Mutating a minibinder against COP9 signalosome complex subunit 8

The target is COP9 signalosome complex subunit 8 from Pulicidae, or possibly one domain of it.

Target sequence: MEESLNVLTADLEAQELKIATSNGTPTADLYSKLLALYLYRDELCSAKFLWQRIPEQVKSENPELASIWAVGKCIWLRDYKGIYQALKKTWSEHVSDIMKKVEEMIRTRAINLITQAYSCVSLETVAEMTGLSDEQVIATCMEKGWDVDNTTRMVTPKKPKVELTSGTTSEDQLFKLTEFVSFLEN

Starting binder: MSKKLEKVLFHVIIMYIQEKNKNPSADSKELLKEVFDEEFKDFKIFQDEEEAREFKDYQKFMLKKV

This is the structural model for those sequences.
Amino acid sequence: MEESLNVLTADLEAQELKIATSNGTPTADLYSKLLALYLYRDELCSAKFLWQRIPEQVKSENPELASIWAVGKCIWLRDYKGIYQALKKTWSEHVSDIMKKVEEMIRTRAINLITQAYSCVSLETVAEMTGLSDEQVIATCMEKGWDVDNTTRMVTPKKPKVELTSGTTSEDQLFKLTEFVSFLEN
Amino acid sequence: MSKKLEKVLFHVIIMYIQEKNKNPSADSKELLKEVFDEEFKDFKIFQDEEEAREFKDYQKFMLKKV
């Protein structure tokens, strides 16, 4: 699932570049998908860059773009109430599945942050950060083995298993982009 | 090189191409420099001095290529 969305992101980036070199303008569909995918991938800088390069006419003609960007702004501010409120929108068919995944990934990141940041945290705070009801928070805690004290309404998270991530350099991609610009000047 | 810098460069290249398409006779070095300088003004992109330094090093590298 995540790997297929990474491939789609790279494909849309390649399409944007190709359209630009042909003196064209990407469709609103391409922009909205790419913007949503950047939010899904937690690439907020890329999302901001994309927002900057979308022509103003495309933005004005396609208000869904601003709605997607509003989610990104709330993520940047770590405004969880705002994030889930901005996500309560009916999304067009071409981004609906991606925006659903954005909400799921934001919730997953919030849960991971809670385990790292708190030894003890109120149920109310967990509900706010995850966009879940009290009942859903309790169910999630039971599923993850977190302790919930119903009298104090306090949650004791359990630390997740530490996973190593391998990094791969992308210097080849940057050199290819650099050479592409040089080619255009010839 | 950081993945963040890769994304900045992609953005700069797209912006450069868009501006070159609007004015094909523009001097390529001047236009690329202007795009780089404008994007550097957005300090929220760079969260520490090392990232800002990498961006400027890449600016020098790219200006040699055009």

Every structure and outcome here is a computed prediction, untested by experiment.

Step 1. We begin with V8F, in the binder's first helix, and the predicted effect is positive. Val8 rests against the target's Phe49, and Phe8 does too, presumably covering more of that aromatic ring. Phe43, in the binder's second helix, now also reaches Phe49. This becomes the best design so far.

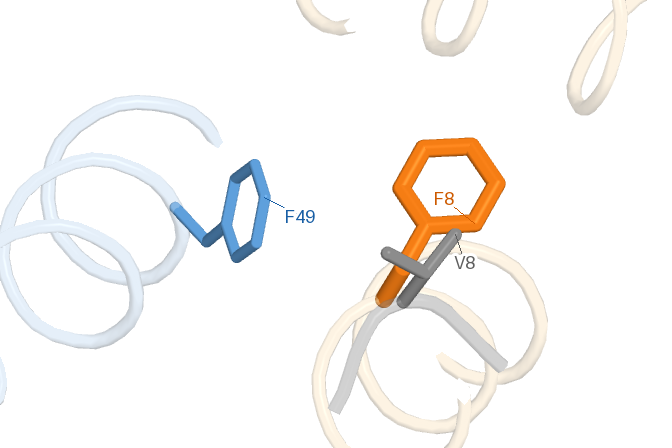
V8F beside the target's Phe49, with the old binder overlaid on the new pose, the old side chain gray, the new one orange and target residues blue. Dashes in these pictures mark polar contacts in a single prediction; only those that persist from model to model count as bonds in the text.

Step 2. E6R and L63I, in the first and third helices, together score about level with the best design so far. The binder moves, but neither position holds a lasting contact with the target before or after, which may explain the indifference. We keep neither mutation.

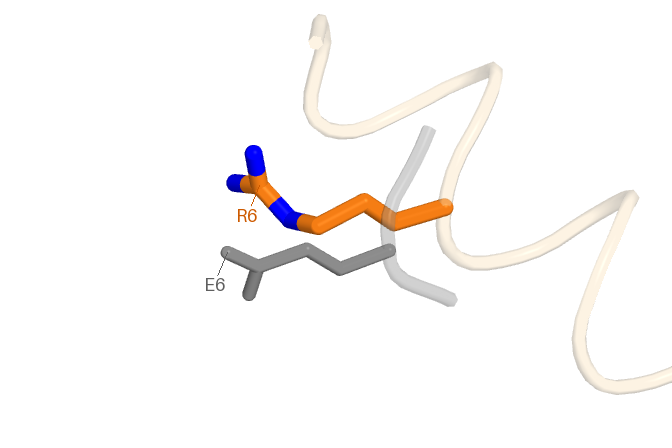
E6R, with no target residue near enough to draw.

Step 3. With I17R, in the first helix, the binder is predicted to bind worse. Ile17 lies against the target's Ala20 and Thr21. Arginine keeps the Ala20 contact and hydrogen-bonds to the Thr21 backbone, while the binder repositions and its Phe10 leaves the target's Arg53. A long, charged side chain seems a poor substitute for compact hydrophobic packing here, so isoleucine stays.

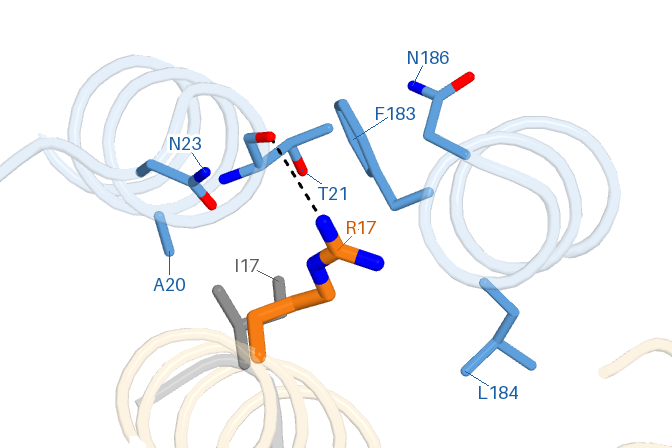
I17R, overlaid on the new pose, with target residues including Ala20, Thr21 and Asn23.

Step 4. Next comes F10L, also in the first helix, which leaves the prediction essentially unchanged. Phe10 touches the target's Glu13 and Arg53, whereas leucine touches Glu13 and Phe180. The binder's Lys7 also gains a salt bridge to Glu13. An aromatic ring appears dispensable at position 10, but with no gain we retain Phe10.

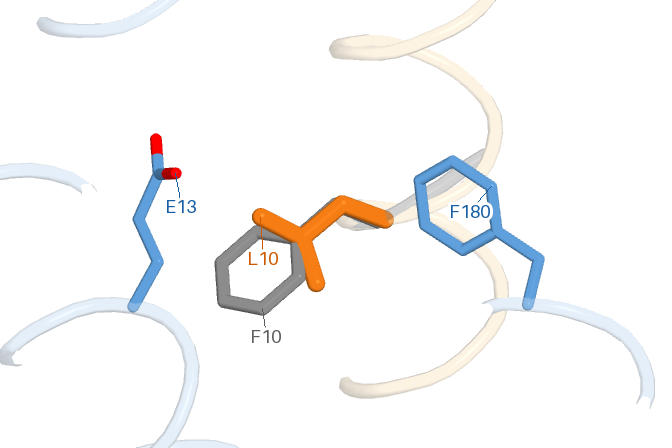
F10L, overlaid on the new pose, with the target's Glu13 and Phe180.

Step 5. F46Y, in the second helix, makes no real difference in silico. The mutation adds a hydroxyl to the ring, yet in this pose and the previous one the residue has no consistent partner on the target. Phe46 stays.

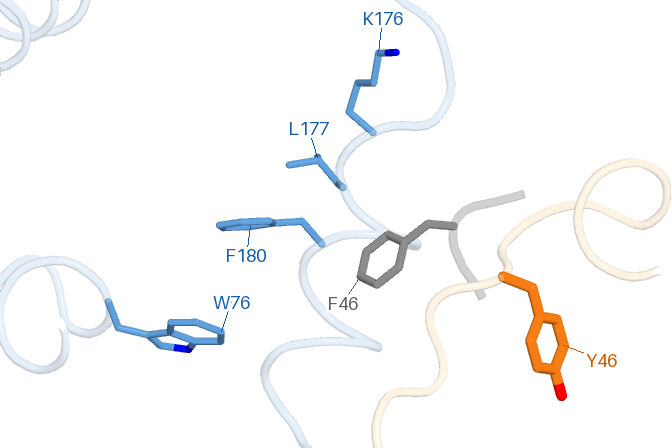
F46Y with the target's Trp76, Lys176, Leu177 and Phe180.

Step 6. The pair I13F and I45A scores neither above nor below the best design so far. In the first helix, Ile13 only grazes the target's Leu17, and the larger phenylalanine settles against it. Position 45, in the second helix, makes no stable contact either way. The binder's Phe46 picks up the target's Leu44 and Lys48, while its Phe10 loses Arg53. The added contacts bring no net benefit, and we drop both mutations.

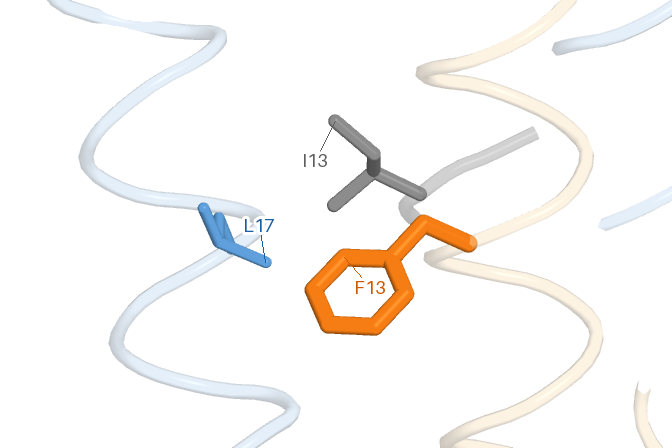
I13F beside the target's Leu17.

Step 7. K7R with I17P underperforms in silico. Lys7 forms a salt bridge with the target's Glu43, but arginine, despite the same charge, only brushes Glu43, Ser46 and Phe49. Proline still touches the target's Ala20 and Thr21, though it lacks a backbone amide hydrogen and may strain the first helix. Either mutation could be responsible, and both are discarded.

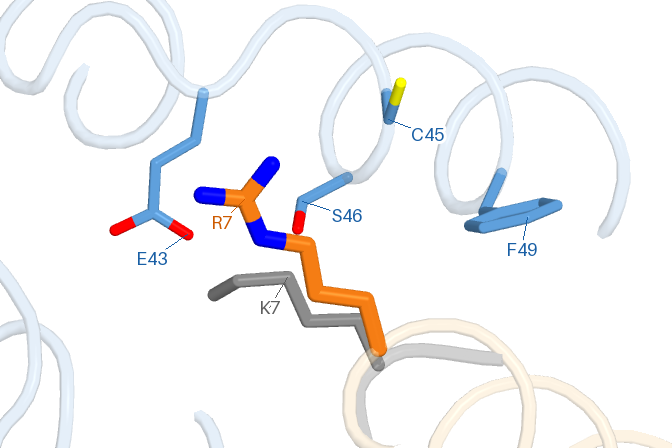
K7R, overlaid on the new pose, with the target's Glu43, Cys45, Ser46 and Phe49.

Step 8. For I13M and F43M, the predicted effect is neutral. Met13 reaches the target's Leu17 more fully than isoleucine does, and Met43 takes over the phenylalanine's contact with the target's Phe49. As in step 6, a design with better contact to Leu17 comes out no further ahead. Neither is kept.

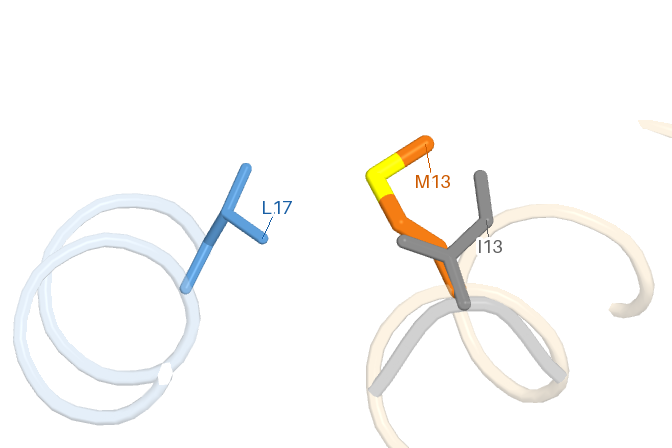
I13M beside the target's Leu17.

Step 9. E39Q and D42I, both in the second helix, make the binder more likely to bind, by the model. Glu39 hardly reaches the target's Gln52, but glutamine hydrogen-bonds to it and leans on Phe49. Asp42 has no persistent contact in the best design so far, whereas isoleucine meets Phe49 too.

As the binder resettles, its His11 gains a contact with the target's Tyr38 and a hydrogen bond to Ser46. Its Phe10 and His11 stop packing against Arg53, and its Phe43 loses hold of Phe49. Uncharged side chains plausibly suit that aromatic ring better than two carboxylates, though we cannot divide the credit. We carry both mutations forward.

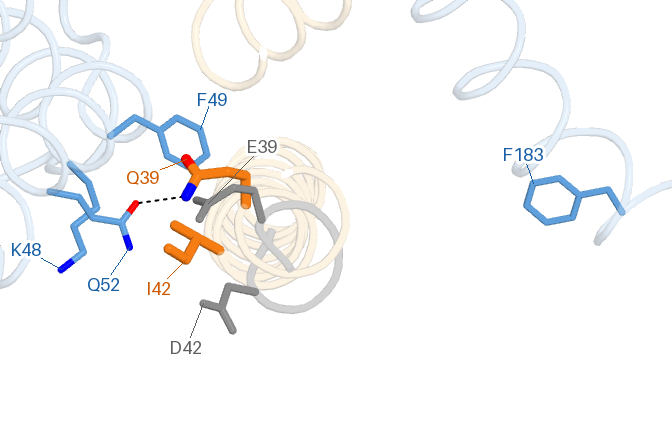
D42I and E39Q with the target's Lys48, Phe49, Gln52 and Phe183.

Step 10. M62F, in the third helix, scores much the same as the best design so far. Neither side chain engages the target consistently. The binder shifts, losing a hydrogen bond from its Asn21 to the target's Asn23 and a contact from its Arg53 to the target's Arg78, at no evident cost. Met62 remains.

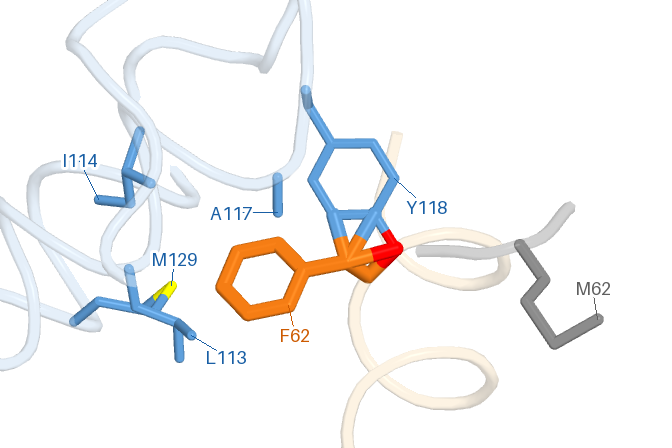
M62F, overlaid on the new pose, with target residues including Leu113, Ile114 and Tyr118.

Step 11. Now take F8A with F43Y, a combination predicted to bind better. Alanine at position 8 still touches the target's Phe49. Phe43 only skims Cys45 and Phe49 on the target, while Tyr43 sits against Phe49. The binder's Ile42 extends its contacts to Lys48 and Gln52, and its Ile45 gains Phe180.

Phenylalanine helps at position 8 in step 1, but the surroundings have since changed. Perhaps removing that ring now gives the second helix room to settle, although neither mutation is tested alone. Together they give the new best design so far.

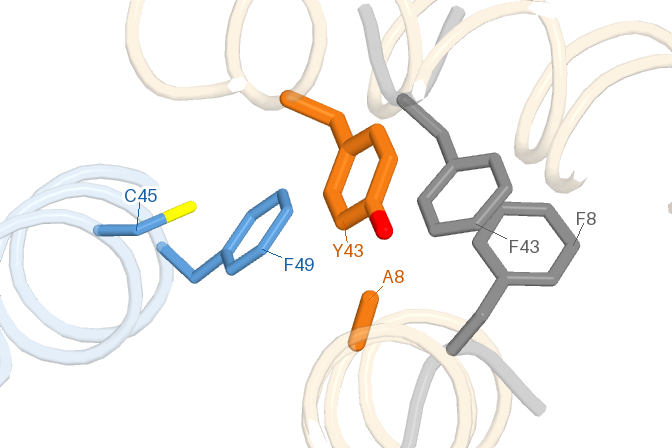
F43Y and F8A, overlaid on the new pose, with the target's Cys45 and Phe49.

Step 12. The predicted effect of I42D with I45D is negative. Asp42 still touches the target's Lys48 and Phe49, adding a salt bridge to Lys48 and a hydrogen bond to Gln52. Asp45, however, gives up the isoleucine's contacts with the target's Phe180 and Phe183. The binder's Gln39 and the backbone of its Gln47 also lose hydrogen bonds, to Gln52 and Lys176 respectively. The new polar contacts apparently cannot repay these losses, so both isoleucines stay.

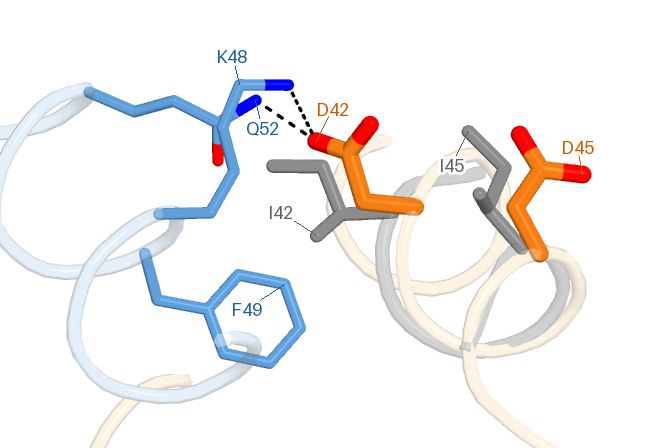
I42D and I45D, overlaid on the new pose, with the target's Lys48, Phe49 and Gln52.

Step 13. I17V plus Q39F scores far below the best design so far. Valine keeps the contacts with the target's Ala20 and Thr21, with one carbon fewer. Phe39 still meets the target's Phe49 but cannot hydrogen-bond to Gln52, and the binder's Ala8 loses Phe49. The missing hydrogen bond is a plausible cause, but thinner packing at position 17 may contribute. We reject both.

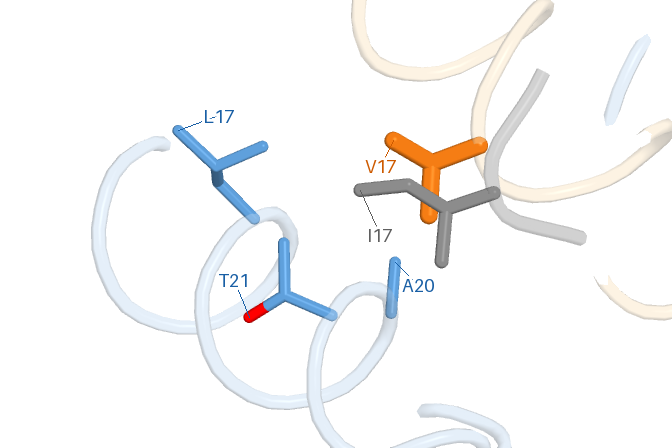
I17V with the target's Leu17, Ala20 and Thr21.

Step 14. D48Y, in the loop after the second helix, leaves the binder much less likely to bind, by the model. Asp48 makes only marginal contact with the target's Lys176, and tyrosine lies against Glu179 instead. The binder's Gln47 loses its backbone hydrogen bond to Lys176, its Ile45 loses Phe180, and its Ile42 loses Gln52. The small acidic residue may help position this loop near the lysine, so even a light contact can mark a sensitive position. Asp48 stays.

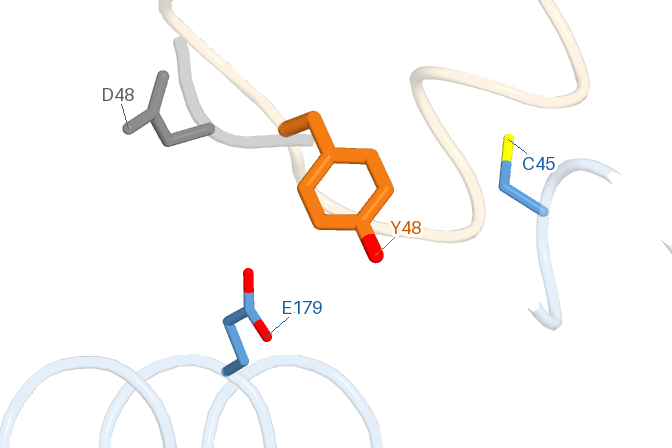
D48Y, overlaid on the new pose, with the target's Cys45 and Glu179.

Step 15. Y43L underperforms in silico by a wide margin. Tyrosine rests on the target's Phe49, while leucine scarcely reaches it or Cys45. The binder's Ala8 also loses Phe49, and its Gln39 and Ile42 lose their hydrogen bond and packing, respectively, with Gln52. Leucine probably lacks the reach or shape to support this cluster. Since methionine is tolerated in the earlier setting of step 8, we cannot say a ring is always required. We keep Tyr43.

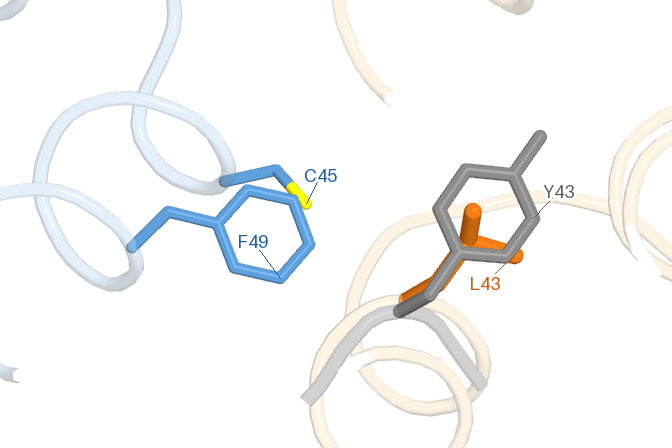
Y43L with the target's Cys45 and Phe49.

The best design overall is the one from step 11, which differs from the start by V8A, E39Q, D42I and F43Y. It is predicted to bind far better than the starting binder, and its interface is modelled with confidence.

Final binder: MSKKLEKALFHVIIMYIQEKNKNPSADSKELLKEVFDEQFKIYKIFQDEEEAREFKDYQKFMLKKV

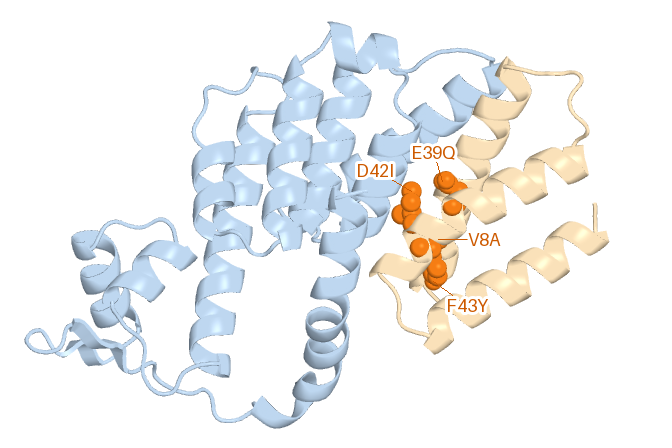
The final complex, with the target pale blue, the binder pale orange and the side chains that differ from the start as orange spheres.

So what does this target want? The predictions favor surrounding its Phe49 with well-fitting, uncharged side chains. On the binder, that means tyrosine at 43, isoleucine at 42, glutamine at 39 to hydrogen-bond with the target's Gln52, and, in that company, a small alanine at 8. The binder's Ile45 and Phe46 extend the hydrophobic surface to the target's Phe180, with Asp48 favored in the adjoining loop.

Along the first helix, the predictions favor Ile17 against the target's Ala20 and Thr21, and Lys7 paired with its Glu43. The binder's His11, Ile14, Met15 and Gln18 all meet the target's Arg53, but none is mutated here, so their preferences remain open.

The modelled results argue against arginine at binder position 17, leucine at 43 and tyrosine at 48. They also disfavor aspartates at 42 and 45 together, and the pairs K7R with I17P and I17V with Q39F. Extra contacts alone are a poor guide: the salt bridge from the binder's Lys7 to the target's Glu13 appears in better, unchanged and worse designs alike. What the predictions favor most consistently is keeping the packing around the target's Phe49 and the hydrogen bond to its Gln52 intact together.